# Design review of a minibinder against a phage tail protein

The target was a phage tail protein, or possibly one domain of it.

Target sequence: MIVYQYDAAGIYQGQTEADESPLEPGVWLMPARTTAVAPPDDVPEGHRPRWNGVRWDLINQPRPKGGDPVAKLAAFLADNPDVAALLSQD

Starting binder sequence: SPLDRLVRIVDTLFDILTEVFDKFRDQGRLSKRTKRNYKRSFARYNRASKVHAAVKQMKRPSPEALQELQRAAEAALAQGIRVTKLLLALA

The site had two parts. The target's C-terminal helices presented a hydrophobic surface, including V70, L73, F76, L86 and L87, to binder helices 1 and 3. The target's N-terminal strands and loops, including Q5, T16, D19, L29 and P31, met binder helix 2, with helix 1 reaching the edge of that region.

All structures and outcomes here came from computation, not measurement. Each variant was compared with the parent sequence, meaning the best design at that point, and only variants that improved on it were carried forward. Residues below belong to the binder unless identified as the target's.

## 1. A54->L and R82->E

In predicted binding to the target, the A54->L, R82->E variant outperformed the parent sequence, and both mutations were kept. On helix 2, A54 had touched only target L29, whereas leucine also reached target P22 and L23. S49 gained a hydrogen bond to the backbone of target A32. Position 82, on helix 3, made no stable contact in either form. Better coverage of the hydrophobic loop was the likelier explanation, although neither mutation was tested alone.

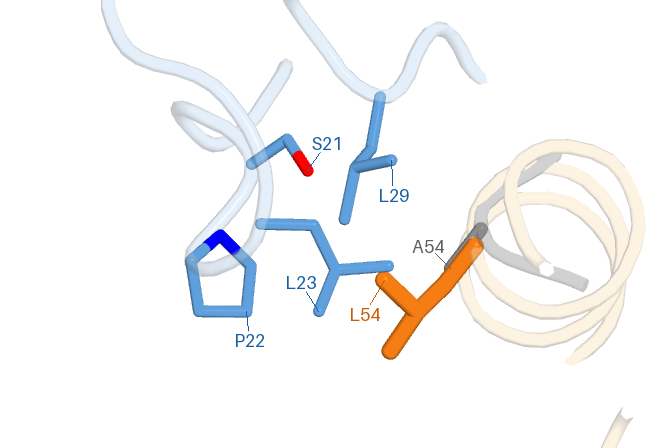
A54->L beside target S21, P22, L23 and L29, with the old side chain gray, the new one orange and target residues blue. The close-ups each come from a single predicted structure, whose polar contacts are dashed; the text goes by what most predictions agree on, which may be fewer bonds.

## 2. F42->R

F42->R appeared detrimental to predicted binding. The helix 2 phenylalanine had only grazed target Q5, while arginine hydrogen-bonded to it, and D26 gained a salt bridge with target R48. These added contacts did not explain the decline.

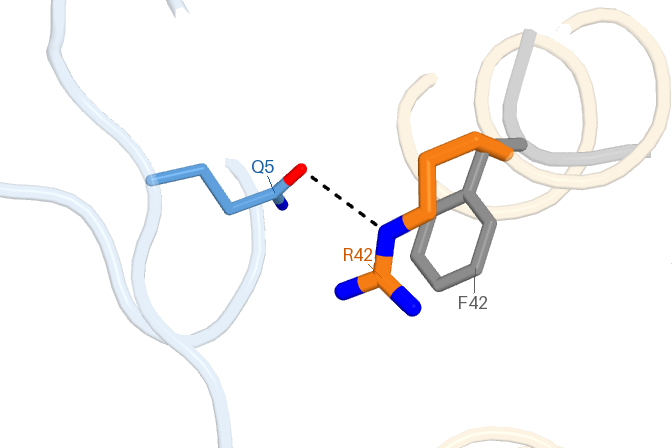
F42->R beside target Q5.

## 3. T12->W and K50->W

Benchmarked against the parent sequence, the T12->W, K50->W variant ranked far lower for predicted binding. K50, on helix 2, had formed a salt bridge with target D19, hydrogen-bonded to the backbone of target E17 and lain against target L29 and P31. The binder shifted, leaving W50 only brushing target G53, while position 12 on helix 1 still met target F76. Losing the lysine's interactions was the more plausible cause.

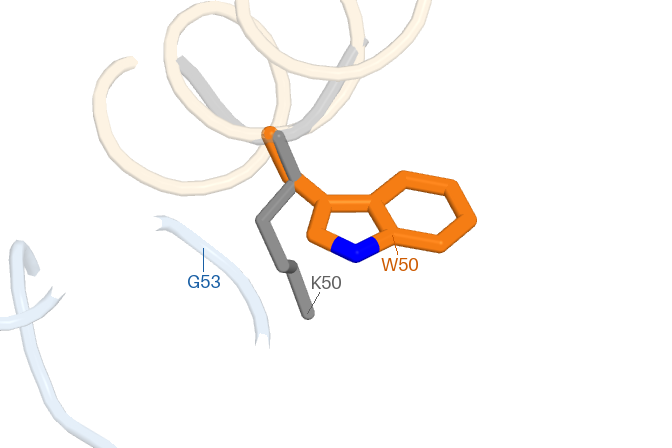
K50->W near target G53, with the old binder overlaid on the new pose.

## 4. I16->K and A53->I

The I16->K, A53->I variant greatly underperformed the parent sequence in modelled binding. I16, on helix 1, had nestled among target K72, L73 and F76; lysine retained only target L73. On helix 2, I53 kept target L29 and added target M30. Placing a positive charge in a hydrophobic patch beside a target lysine probably hurt, but the mutations were not separated.

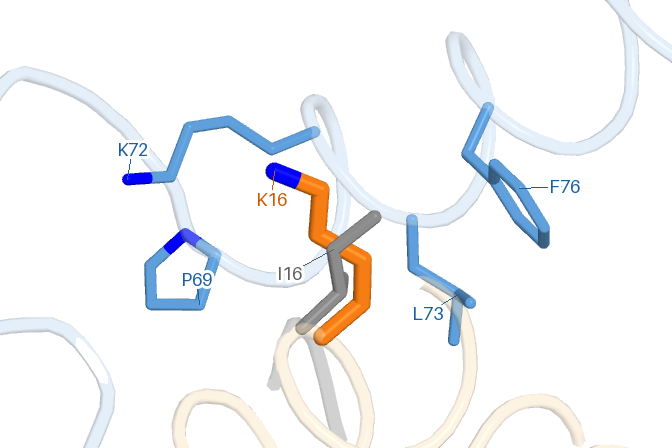
I16->K among target P69, K72, L73 and F76.

## 5. R5->K and K50->E

Together, R5->K and K50->E appeared highly detrimental to predicted binding. On helix 1, K5 preserved the salt bridge with target D82 but not the hydrogen bond to target N80. E50 held none of the lysine's contacts, the binder moved, and D15 lost its salt bridge with target R33. Repulsion between the glutamate and target D19 may have driven the change.

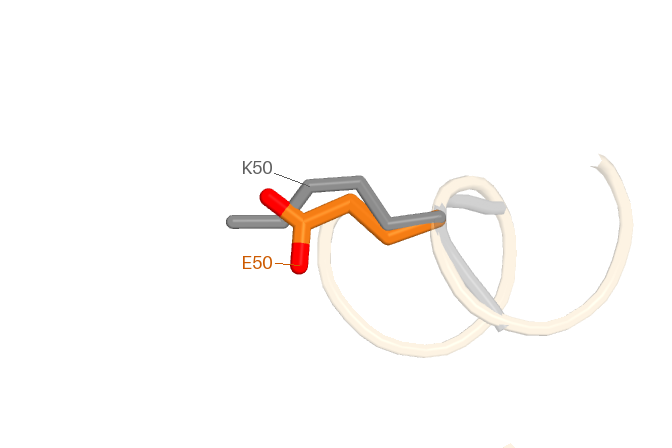
K50->E with the old binder overlaid on the new pose and no target residue near enough to draw.

## 6. M58->I and K85->I

Compared with the parent sequence, the M58->I, K85->I variant ranked lower for computed binding. Loop position 58 still touched target L23. On helix 3, I85 stayed against target L87 but could not replace the lysine's hydrogen bond to the backbone of target Q89. That loss offered a possible explanation, without excluding an effect of I58.

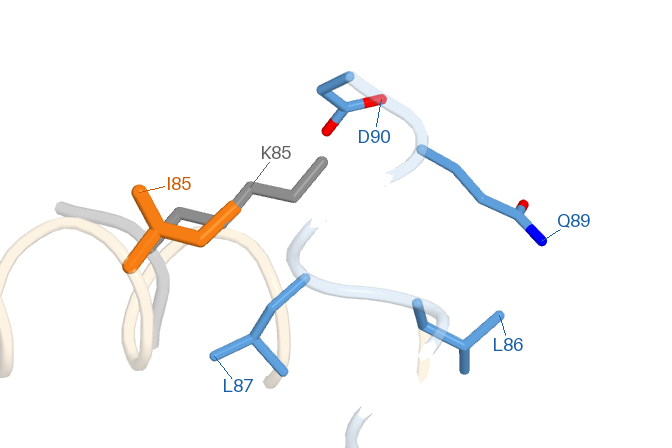
K85->I beside target L86, L87, Q89 and D90.

## 7. K50->Y

The K50->Y variant's predicted binding fell far short of the parent sequence's. Tyrosine only skimmed target L29 and gave up the bonds to target E17 and D19. Along helix 2, N46 lost its hydrogen bond to target T16, and Y45 and A53 lost packing contacts. This single mutation suggested that an aromatic ring could not stand in for a flexible chain with a positive tip.

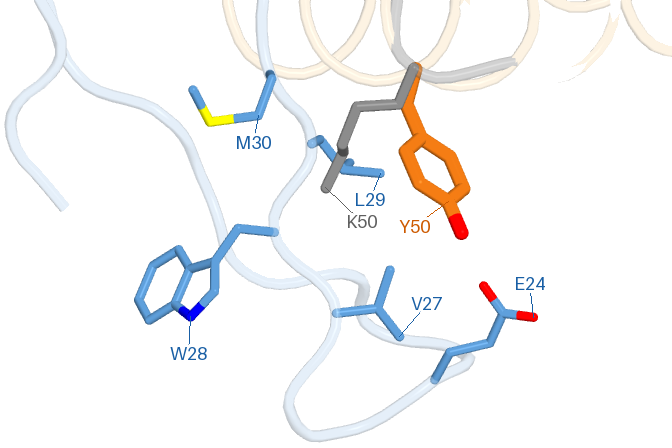
K50->Y near target E24, V27, W28, L29 and M30, with the old binder overlaid on the new pose.

## 8. L13->A

L13->A appeared harmful to modelled binding. Alanine still touched target F76 from helix 1, but I9 lost target F76 and N80, and F24 lost target V70. New polar contacts from D11 and Y45 to target R33 did not make up the difference. The leucine's bulk may have helped seat the helix on the hydrophobic surface.

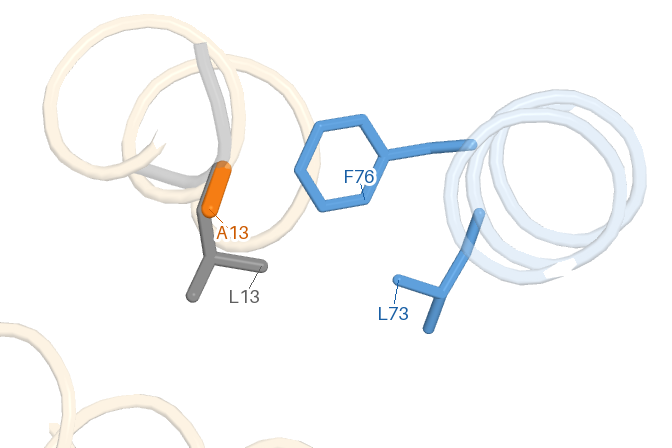
L13->A beside target L73 and F76.

## 9. R25->N and K50->F

Set against the parent sequence, the R25->N, K50->F variant ranked far lower for predicted binding. N25 removed a positive charge on helix 1 near target R48, which in principle eased repulsion. However, F50 made no lasting contact and the binder changed position. As with tyrosine, the missing lysine interactions probably dominated.

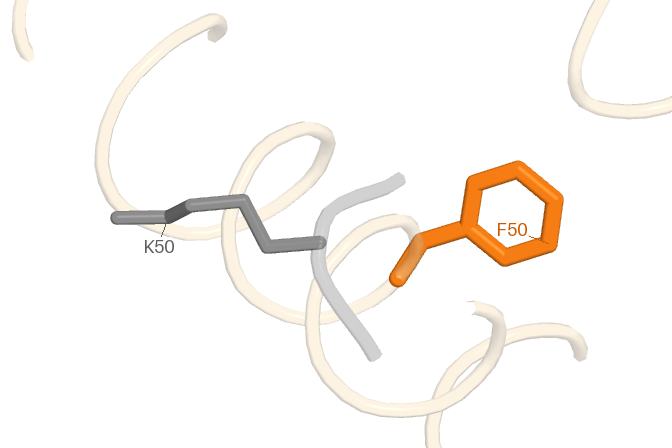
K50->F with the old binder overlaid on the new pose and no target residue within drawing range.

## 10. T18->Y and N46->Q

The T18->Y, N46->Q variant underperformed the parent sequence by a wide margin in computed binding. On helix 1, T18 had scarcely reached target D7; tyrosine met target I11 and Q13 and hydrogen-bonded to the backbone of target Y12. On helix 2, Q46 merely rested against target T16, losing the asparagine's hydrogen bonds to target Q5 and T16 and its contact with target P31. The longer side chain may have misplaced the amide, though Y18 could also have contributed.

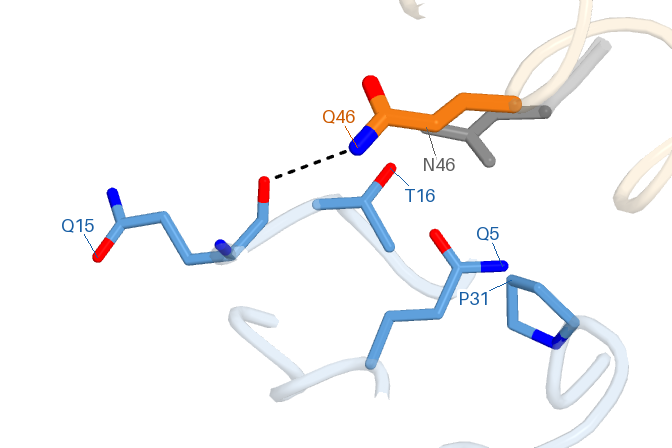
N46->Q beside target Q5, Q15, T16 and P31.

## 11. K35->E and M58->Q

K35->E with M58->Q appeared beneficial to predicted binding, and both entered the parent sequence. Position 35, on helix 2, had no persistent target contact before or after. Loop residue Q58 touched target L23 as methionine had, and Q57 now touched it too. This small change did not clearly explain the gain or single out either mutation.

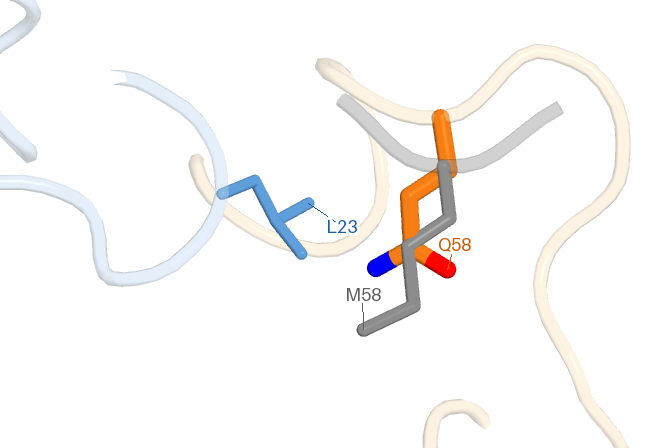
M58->Q beside target L23.

## 12. L54->R

Benchmarked against the updated parent sequence, the L54->R variant ranked far lower for modelled binding. Arginine formed a salt bridge with target D19 and kept target L29, but abandoned target P22 and L23. Other helix 2 residues lost packing against target P31 and A32. Hydrophobic coverage here seemed to be worth more than an added charge pair.

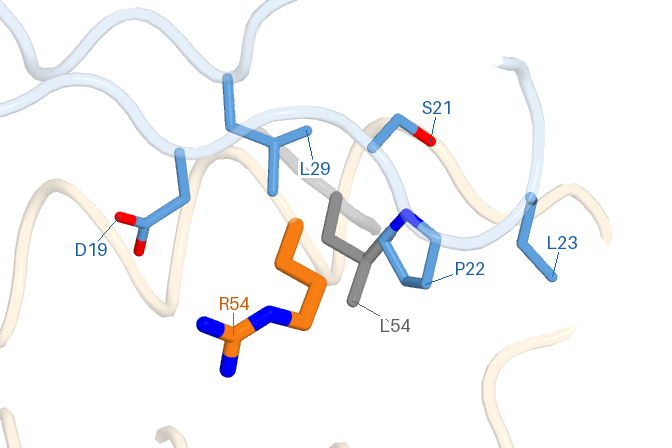
L54->R among target D19, S21, P22, L23 and L29.

## 13. L13->T and V20->S

Predicted binding of the L13->T, V20->S variant lagged far behind that of the parent sequence. V20 had sat against target P69, V70 and L73, whereas serine only grazed target P69. T13 made marginal contact with target F76, and I16 lost target K72. Both mutations put smaller, polar groups on the hydrophobic face of helix 1, so either could have weakened its fit.

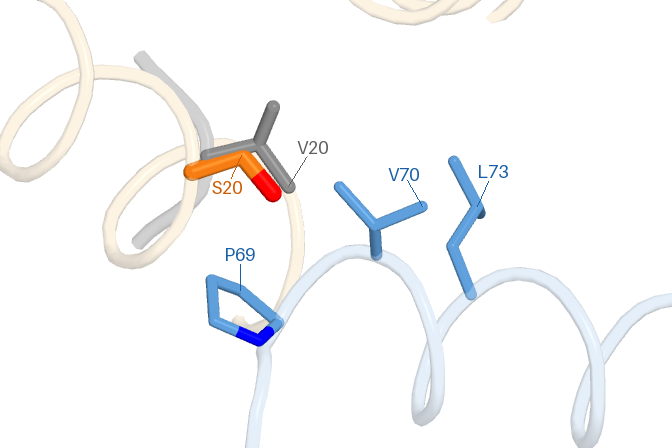
V20->S beside target P69, V70 and L73.

## 14. R5->I and A53->V

The combination of R5->I and A53->V appeared detrimental to computed binding. I5 lost the arginine's hydrogen bond to target N80 and salt bridge with target D82, while I9 parted from target F76 and N80. V53 touched target L29 as alanine had. The lost polar contacts were a likely cause, though a branched residue at 53 may also have suited helix 2 poorly.

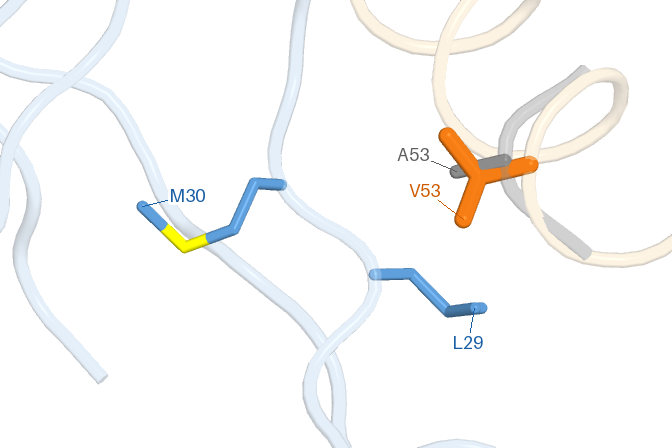
A53->V beside target L29 and M30.

## 15. S49->T

Relative to the parent sequence, the S49->T variant ranked higher for predicted binding and was carried forward. On helix 2, threonine preserved the serine's packing against target P31 and A32 and its hydrogen bond to the latter's backbone. Elsewhere, L17 gained target L73 and Y45 lost target A32. The extra methyl group may have tightened the fit, although the residue's partners were unchanged.

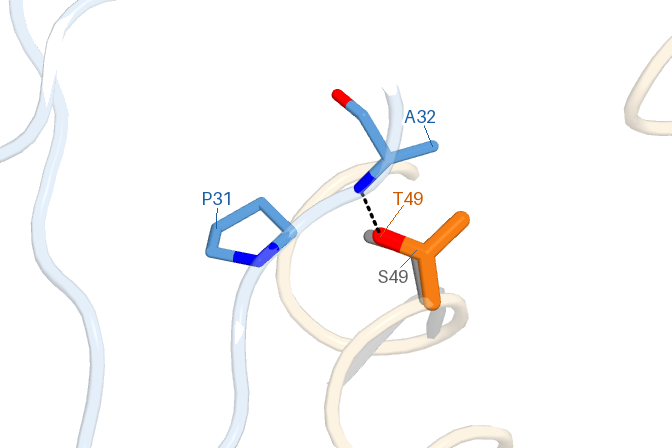
S49->T beside target P31 and A32.

## 16. E19->W and D22->Q

The E19->W, D22->Q variant underperformed the parent sequence in predicted binding. On helix 1, W19 spread across target K65, G66, G67, P69 and K72, but gave up the salt bridge with target K72. Q22 lost the aspartate's salt bridge with target R63 and hydrogen bond to target Q13. Broader contact apparently did not compensate for removing both acids from this basic region.

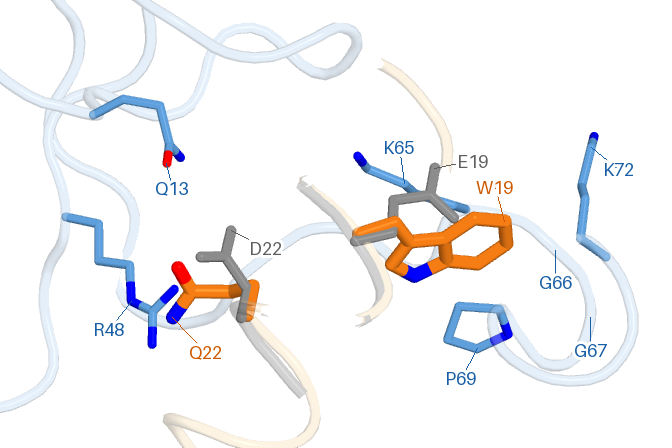
E19->W and D22->Q with target Q13, R48, K65, G66, G67, P69 and K72.

## 17. I81->F and L88->Y

I81->F with L88->Y appeared unfavorable for modelled binding. On helix 3, F81 kept target L86 and L87 and added target V83. Y88 left target L73 for target L77 and a hydrogen bond to the backbone of target A74. Meanwhile, binder L77 lost target L86, and K85 lost its bond to target Q89. One or both rings may have been too bulky for the existing helix packing.

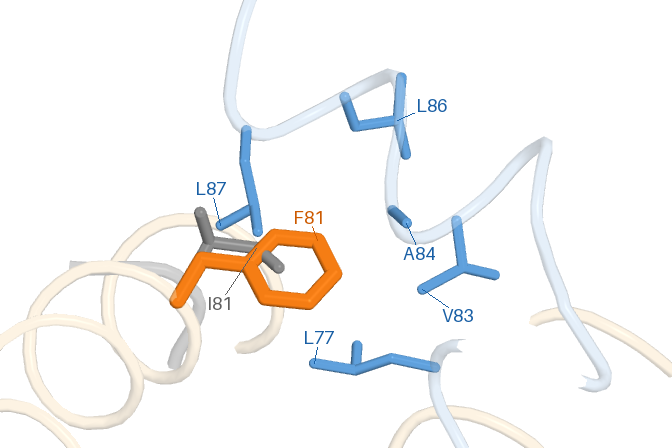
I81->F among target L77, V83, A84, L86 and L87.

## 18. K50->W

Benchmarked against the parent sequence, the K50->W variant ranked far lower for predicted binding. Tryptophan lay against target L29 and M30 but lost the bonds to target E17 and D19. Its helix 2 neighbors T49 and A53 lost target P31 and L29, respectively. The mutation was therefore damaging in the model even without T12->W, its partner in variant 3.

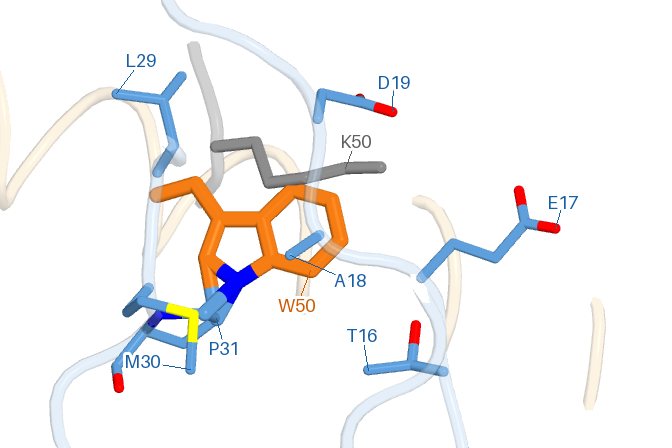
K50->W among target T16, E17, A18, D19, L29, M30 and P31.

## The resulting design and what the predictions favored

Variant 15 was the best overall, carrying K35->E, S49->T, A54->L, M58->Q and R82->E. It ranked far above the starting design for predicted binding, and its interface was modelled with confidence.

Final binder sequence: SPLDRLVRIVDTLFDILTEVFDKFRDQGRLSKRTERNYKRSFARYNRATKVHALVKQQKRPSPEALQELQRAAEAALAQGIEVTKLLLALA

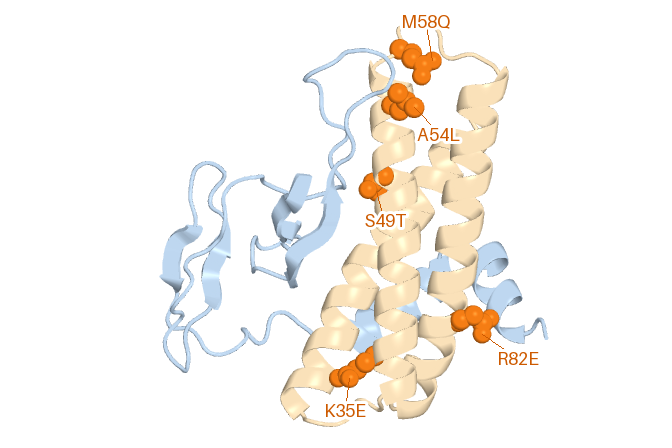
The final complex, with the target pale blue, the binder pale orange and side chains that differ from the start as orange spheres.

On helix 2, the predictions most clearly favored lysine at 50, paired with target D19 and the backbone of target E17. Every variant with an aromatic or acidic replacement fared far worse. They also favored threonine at 49 against target P31 and A32, and leucine at 54 over target P22, L23 and L29. Paired mutations gave less direct support for the short amide of N46 and a small residue at 53.

Against the target's helices, the predictions favored aliphatic side chains: L13, I16 and V20 on helix 1, and I81 and L88 on helix 3. Around that core, they favored R5, E19 and D22 opposite target D82, K72 and R63, respectively, and K85 reaching the backbone of target Q89. Of these positions, only 13 was tested alone.

The changes to avoid, on this evidence, were replacing K50, making the hydrophobic contacts smaller or polar, crowding helix 3 with aromatic rings and removing the flanking salt bridges. New contacts did not improve predicted binding when they came at the expense of these interactions.